# Minibinder variants against bacterial 2-amino-4-hydroxy-6-hydroxymethyldihydropteridine pyrophosphokinase

Target enzyme: MVKAYIGIGSNKGNRKKNICRALELLQKSGQKIVGVASIYETAPYGYKKQNKFLNTAAIIETSVSPEKLLEIAKNIEKDIGRRNTFRWGPREIDIDILFYGRRIVRQRDLIIPHKDLHNRLFVLIPLAEISPQFVHPVLKIKIMEILKNIWSKNE

Starting binder: MEEIAKAAIMLKKGDDVKVLRAVRKDGLYAIVDDGKRKIEKEIKDRKDLEKIVEEYKKKGFKAKVLEMREE

Computed backbone of the complex, before any changes:
Amino acid sequence: MVKAYIGIGSNKGNRKKNICRALELLQKSGQKIVGVASIYETAPYGYKKQNKFLNTAAIIETSVSPEKLLEIAKNIEKDIGRRNTFRWGPREIDIDILFYGRRIVRQRDLIIPHKDLHNRLFVLIPLAEISPQFVHPVLKIKIMEILKNIWSKNE
Amino acid sequence: MEEIAKAAIMLKKGDDVKVLRAVRKDGLYAIVDDGKRKIEKEIKDRKDLEKIVEEYKKKGFKAKVLEMREE
């Protein structure tokens, strides 16, 4: 059993319902949810004209491989999301694998720790709520310390 | 379980960084978290939350508001 750290976001449809459904489907897929952060409403990252996001983070216990966990996450995204008529843009749900224990995975479609999470407040704030003492396996610093660094750089 | 935070505010004074959250449980709570310790206080409304922010500002903290919902 390994602890994985999951980021969940929604900026389309009933955003809170989409997040709750994603957590429910993760549980039904055999993952044990052991912690869930509060949900945060945040400005869209990147493209400014999108709707605001709701974002949270969860800690799950899993026995499946990182690759299988990614497959499960993508299936949940498909199950919740009705396809956008434009093929891109806002999604009903985004599920990201942020950490898989202390493993470092670098594959074409799977990068763990999630790339750029150390620069994203909408990831770090919910992570810090549920796991402030977790040590980033690449950066070798705690989540709370990453928060301190990101604010200090922008001052 | 699936609670939307009513507020999330980063507080910083030099190396001292905290996150102040407002969440609804049985009542409305302000929670200040520095990663080692959480301090919870039941509050009545957003006015009480703003007083907490002002107290930290008087102690030399800067505040960065991530979210402040109407309720």
């Amino acid at each position: 059993m390994v602890k994985a750290y999951i980021g969940i976001g929604s900026n389309k449809g009933n955003r809170k319902k989409n997040i709750c459904r994603a957590l429910e489907l993760l549980q039904k897929s055999g993952q044990k949810i052991v912690g869930v952060a509060s949900i945060y409403e945040t400005a869209p990252y990147g493209y400014k004209k999108q709707n605001k996001f709701l974002n949270t983070a969860a800690i799950i216990e899993t026995s499946v491989s990182p690759e299988k966990l990614l497959e499960i996450a993508k299936n949940i995204e498909k199950d919740i999301g009705r396809r956008n008529t434009f093929r891109w843009g806002p999604r009903e749900i985004d599920i990201d694998i942020l950490f898989y224990g202390r493993r470092i995975v670098r594959q074409r479609d799977l990068i763990i720790p999630h790339k750029d999470l150390h620069n994203r407040l909408f990831v770090l704030i919910p992570l810090a709520e549920i796991s402030p003492q977790f040590v980033h396996p690449v950066l070798k610093i705690k989540i709370m310390e990453i928060l301190k660094n990101i604010w200090s750089k922008n001052e | 379980m699936e609670e939307i935070a009513k507020a999330a505010i980063m507080l910083k004074k030099g190396d001292d960084v905290k996150v102040l959250r407002a969440v609804r449980k049985d009542g409305l709570y302000a929670i200040v978290d520095d990663g080692k310790r959480k301090i919870e206080k039941e509050i009545k409304d957003r006015k009480d939350l703003e007083k907490i922010v002002e107290e930290y500002k008087k102690k030399g903290f800067k505040a960065k508001v991530l979210e402040m919902r109407e309720e």

All structures and binding effects here were computed, and none was measured experimentally.

## The sheet face and a neighbouring loop

Round 1 made the binder swaps Lys12→Asn/Arg21→Leu, and predicted affinity decreased sharply. In the parent (the best design so far, here the starting one), Lys12 lay against target Trp151 and Arg21 against target Glu129. The variant gave no reliable pose, and neither swap could be blamed individually.

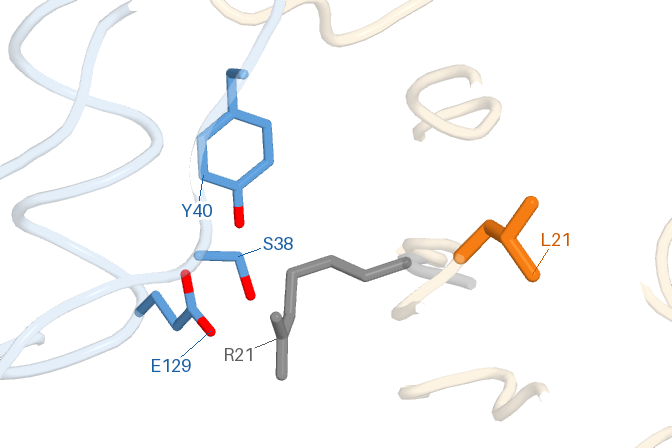
Arg21→Leu overlaid on the parent's pose, with the old side chain gray, the new one orange and target Ser38, Tyr40 and Glu129 blue. Here and below, any dashes link polar atoms that lie close in one sampled model; only those that persist from model to model count as bonds in the text.

Round 2, Gly35→Ala/Lys38→Arg, was predicted to weaken binding greatly. The backbone of binder Gly35, in a loop, had hydrogen-bonded to target Gln133, and Lys38, on strand 4, to the backbone of target Glu129. Larger residues may have disturbed that geometry, but the variant could not be placed with confidence.

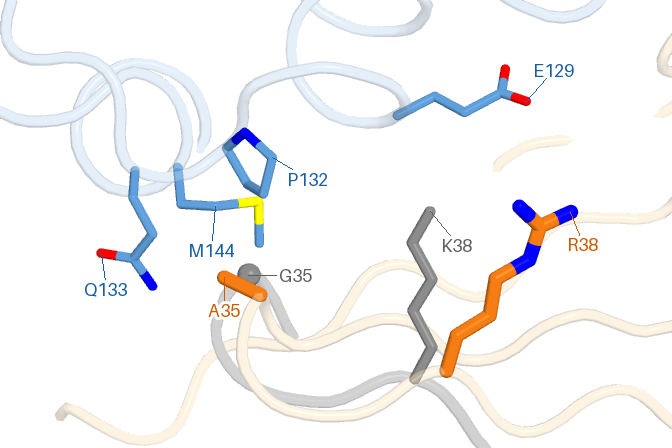
Gly35→Ala/Lys38→Arg with target Glu129, Pro132, Gln133 and Met144.

With Met10→Arg in round 3, predicted binding was reduced. Met10, on strand 1, had rested against target Leu147 and Trp151. No dependable pose emerged for arginine, whose charge probably suited this hydrophobic patch poorly.

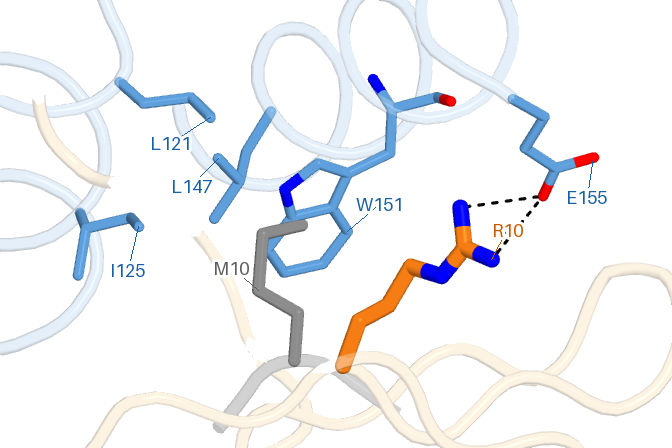
Met10→Arg with target Leu121, Ile125, Leu147 and Trp151.

Round 4 tried Arg21→His, which was less likely to bind, by the model. Histidine may not have reproduced arginine's contact from strand 2 to target Glu129, though the pose was too uncertain to tell. The starting design remained the parent.

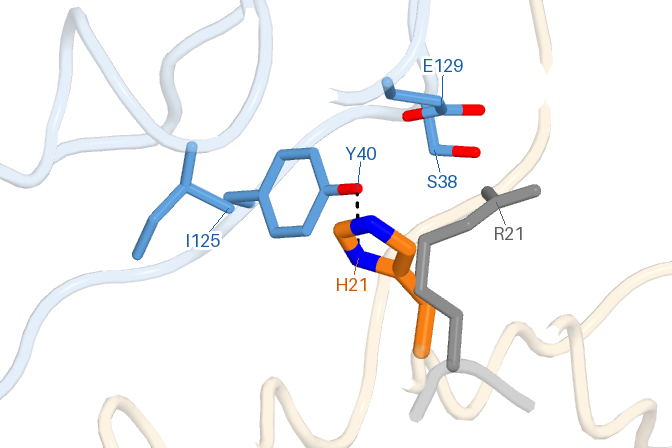
Arg21→His with target Tyr40, Ile125 and Glu129.

In round 5, Val17→Phe was predicted to strengthen binding greatly, and it was carried forward. Valine, on strand 2, had touched only target Lys148, whereas phenylalanine also reached Met144 and Leu147 on the same helix. The ring likely covered hydrophobic surface that valine was too short to reach. Binder Asp15 also gained a backbone hydrogen bond to target Lys148, and binder Glu67 traded contact with target Glu41 for a salt bridge to target Lys52.

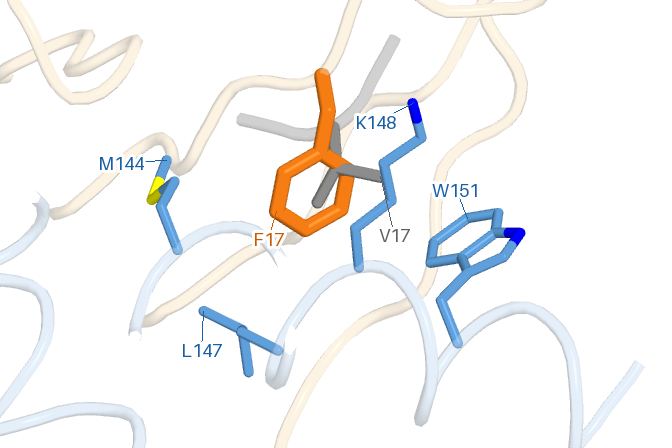
Val17→Phe with target Met144, Leu147, Lys148 and Trp151.

## The binder's N-terminal segment

Round 6 introduced Glu2→Leu/Glu3→Asn. Predicted binding improved, and both swaps joined the parent. Like glutamate, Leu2 touched target Ile39, but its footprint spread across Cys20, Leu23 and Val36, a nonpolar patch suited to leucine. Asn3 kept the main-chain hydrogen bond with target Ile39, and binder Arg21 gained contact with target Tyr40. Leucine offered a plausible explanation, although neither swap was tested alone.

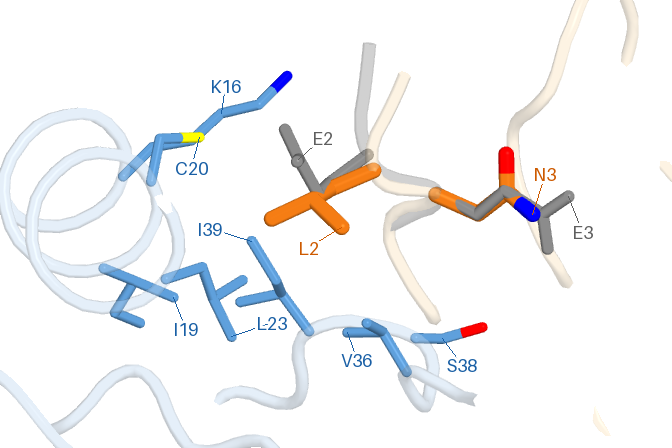
Glu2→Leu/Glu3→Asn with target Cys20, Leu23, Val36 and Ile39.

For Ile4→Tyr/Arg21→Ser in round 7, predicted affinity decreased steeply. Ile4 had touched target Lys16 and Ile39, while tyrosine touched Ile39 and Leu54. Ser21 made no lasting contact, giving up arginine's packing against target Tyr40 and Glu129 and its hydrogen bonds to Tyr40 and the Ile125 backbone. Binder Leu66 also lost target Leu121. The loss at position 21 looked costly, but tyrosine may have contributed.

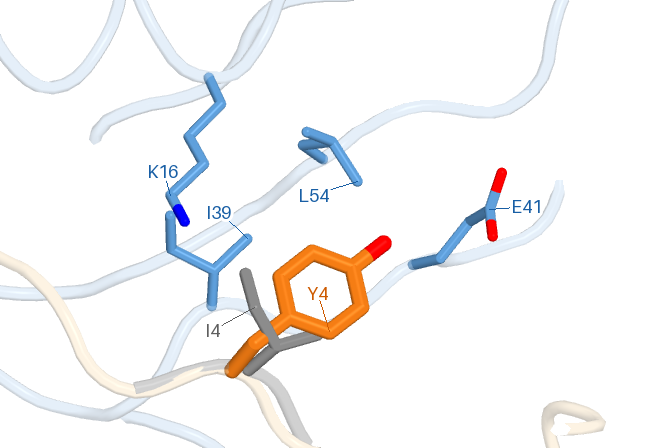
Ile4→Tyr with target Lys16, Ile39, Glu41 and Leu54.

## Around target Tyr40 and Glu41

Round 8, Met68→Trp/Arg69→Asp, left predicted binding essentially unchanged, so the parent stayed. On strand 5, Met68 had lain against target Tyr40, whereas tryptophan only grazed Glu41. Arg69 had contacted target Glu41 and Lys52, and aspartate held neither. Removing repulsion with Lys52 may have offset the lost packing, or these contacts may have mattered little.

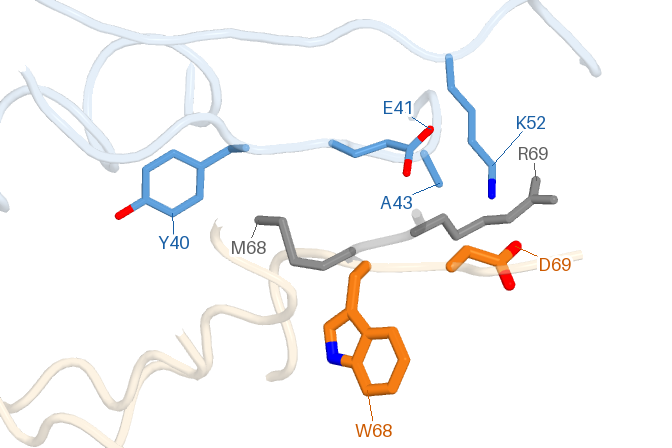
Met68→Trp/Arg69→Asp with target Tyr40, Glu41 and Lys52.

Glu67→Met, in round 9, made no appreciable difference to predicted affinity and was not kept. Glutamate had only brushed target Glu41, while methionine settled against Tyr40. That was a reasonable nonpolar pairing, but binder Lys12 lost its contact with target Lys148, possibly cancelling any benefit.

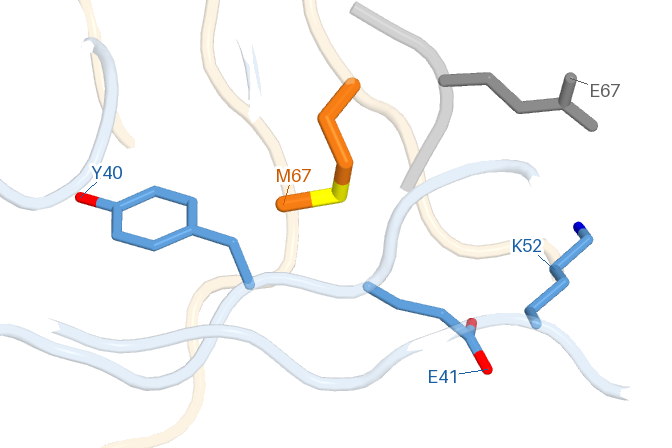
Glu67→Met with target Tyr40, Glu41 and Lys52.

Round 10's Lys12→Ile/Glu67→Trp was about as likely to bind as the parent, by the model, and was set aside. Trp67 pressed against target Tyr40 and Glu41 and hydrogen-bonded to the Glu41 backbone. However, Ile12 gave up lysine's contacts with target Lys148 and Trp151, binder Asp15 lost its salt bridge to target Lys148, and binder Phe17 lost target Leu147. Gains on one side may have balanced losses on the other.

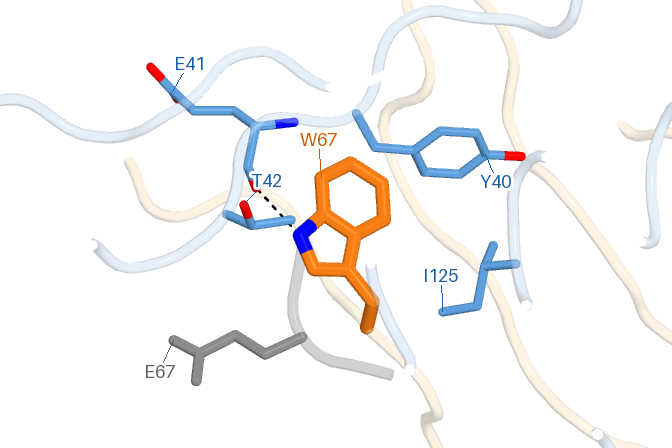
Glu67→Trp with target Tyr40, Glu41 and Thr42, the parent overlaid on the variant's pose.

Round 11 tested Arg21→Phe, which was predicted to weaken binding. The ring contacted target Tyr40, Ala128 and Glu129 but could not supply arginine's hydrogen bonds to Tyr40 and the Ile125 backbone. In this background, the packing apparently did not compensate, and the parent kept arginine.

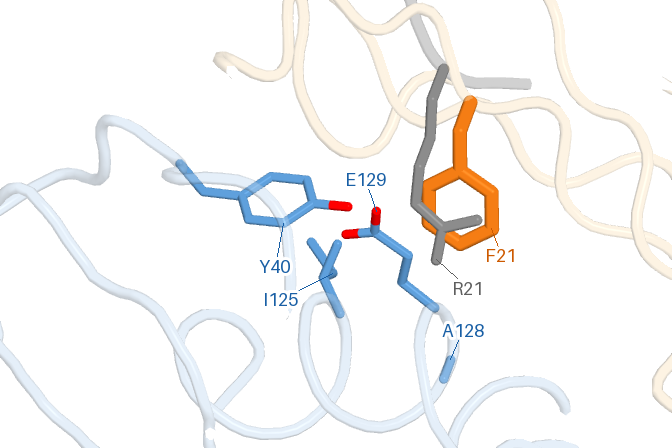
Arg21→Phe with target Tyr40, Ile125, Ala128 and Glu129.

## The edges of the interface

After Lys38→Glu/Arg69→Val in round 12, predicted binding was much reduced, and no trustworthy pose remained. Glutamate could not donate lysine's hydrogen bond to the backbone of target Glu129 and might have been repelled by that residue. The variant also lacked the arginine that had touched target Glu41 and Lys52. Round 8 had tolerated losing Arg69, which pointed toward position 38 without isolating it.

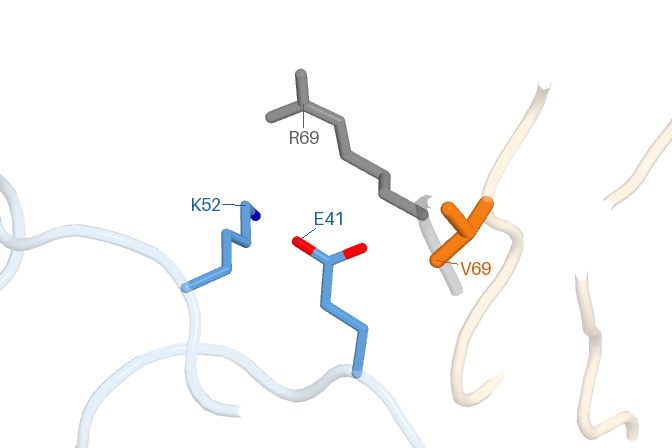
Arg69→Val overlaid on the parent's pose, with target Glu41 and Lys52.

Predicted affinity held about steady with Asp15→Ser/Glu71→Arg in round 13, and neither loop swap was kept. Ser15 preserved the backbone hydrogen bond to target Lys148 but lost the salt bridge. Glu71 had paired with target Arg15 while sitting near the like-charged Glu41, whereas arginine found no stable partner. These charge interactions seemed to contribute little on balance.

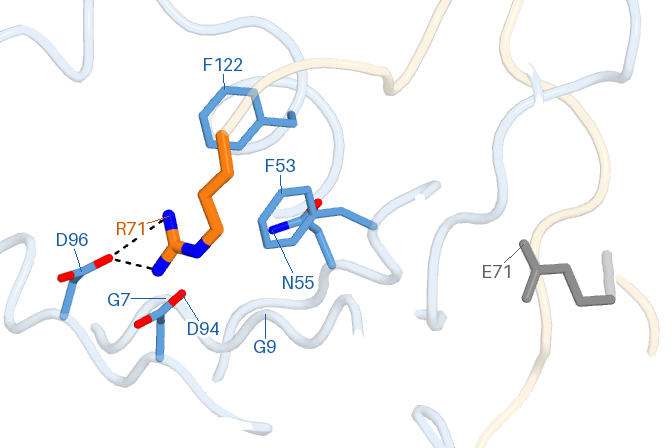
Glu71→Arg with target Phe53, Asn55, Asp94 and Asp96, the parent overlaid on the variant's pose.

Round 14 combined Asn3→Thr/Lys64→Leu, and predicted affinity decreased. Thr3 retained the main-chain bond to target Ile39 and added contact with Ser38, while Leu64 touched target Trp151 as lysine had. Binder Leu2 slipped off target Val36, but the contacts did not clearly explain the result.

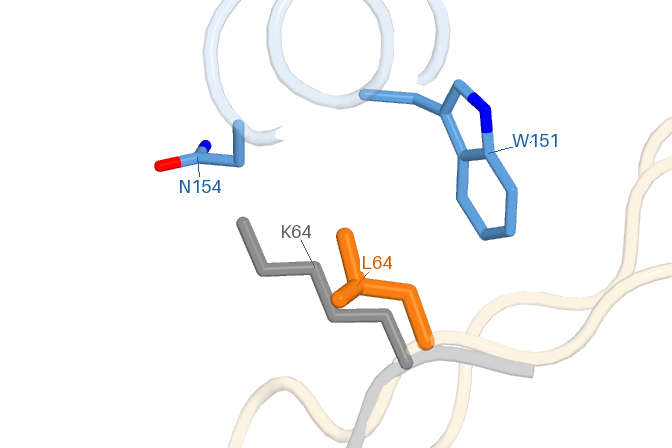
Lys64→Leu with target Trp151 and Asn154.

In round 15, Asn3→Phe left predicted binding about the same, and asparagine stayed. Both residues made the same main-chain hydrogen bond with target Ile39, which probably explained why such different side chains were tolerated.

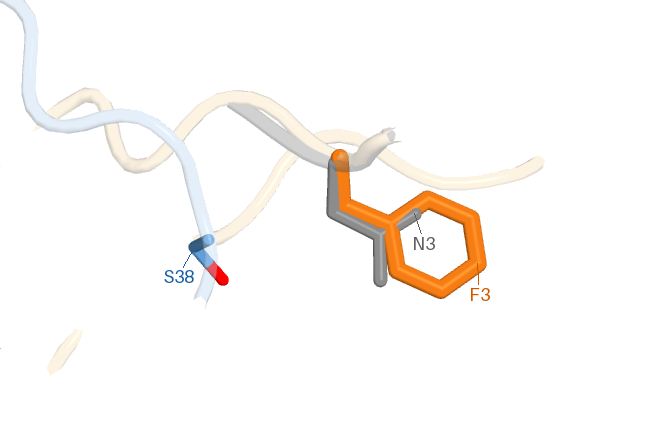
Asn3→Phe with target Ser38.

## Strands 2 and 5 at target Tyr40

Round 16 paired Arg21→Phe/Glu67→Met. Predicted binding improved, and the variant became the parent. Phe21 again exchanged arginine's hydrogen bonds for ring contacts with target Tyr40, Ala128 and Glu129. Met67 lay against target Tyr40 and Glu41, where glutamate had only skimmed Glu41. Elsewhere, binder Ala8 gained target Tyr40, Leu2 gained a backbone hydrogen bond to target Lys16, and Ile4 shifted from target Lys16 to Leu54. Binder Lys38 lost its bond to target Glu129, so that bond was evidently not essential.

On the same parent, Phe21 alone had reduced predicted binding and Met67 alone had been neutral. The gain therefore belonged to the combination, perhaps because the two nonpolar side chains enclosed target Tyr40 together.

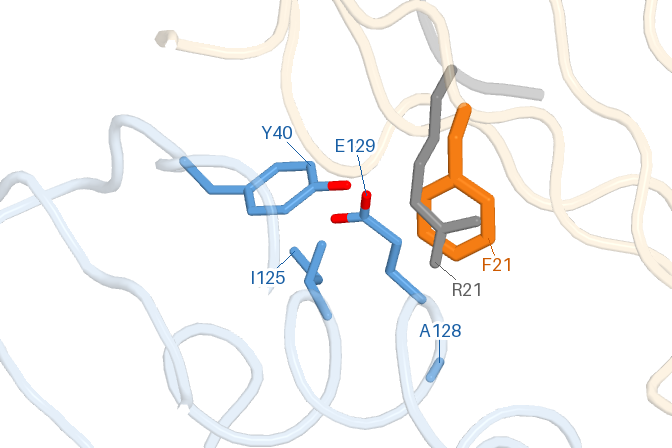
Arg21→Phe shown with target Tyr40, Ile125, Ala128 and Glu129.

## What this target wants from a binder

The best design overall carried Glu2→Leu/Glu3→Asn/Val17→Phe/Arg21→Phe/Glu67→Met. Its interface was confidently modelled, and its predicted binding was greatly improved over the start.

Best sequence: MLNIAKAAIMLKKGDDFKVLFAVRKDGLYAIVDDGKRKIEKEIKDRKDLEKIVEEYKKKGFKAKVLMMREE

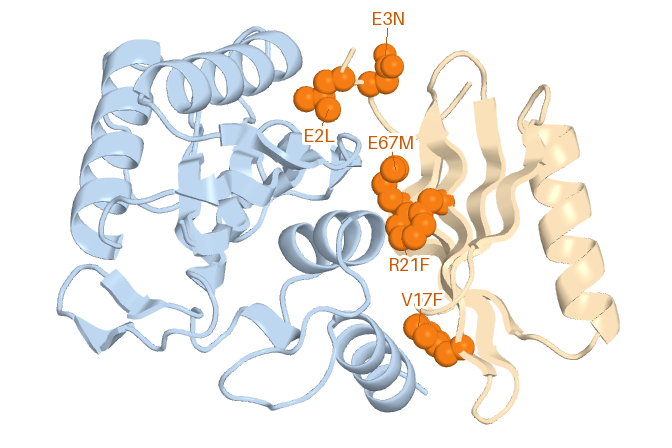
The whole complex, with the target pale blue, the binder pale orange and side chains that differ from the start as orange spheres.

The predictions favored nonpolar coverage of three target surfaces. The helix bearing Met144, Leu147 and Trp151 suited an aromatic ring at binder position 17 and methionine at 10. The patch around target Cys20, Val36 and Ile39 suited leucine at binder position 2, introduced alongside Asn3, with main-chain hydrogen bonds from positions 3 and 5. Target Tyr40 suited binder Phe21 and Met67 as a pair.

The predictions disfavored arginine at binder position 10 and every tested replacement of Arg21 made without Met67. Both paired swaps involving Lys38 fared very poorly, so keeping it and Gly35 was the safer choice. Binder positions 15, 68, 69 and 71 tolerated some changes, but none brought a predicted gain.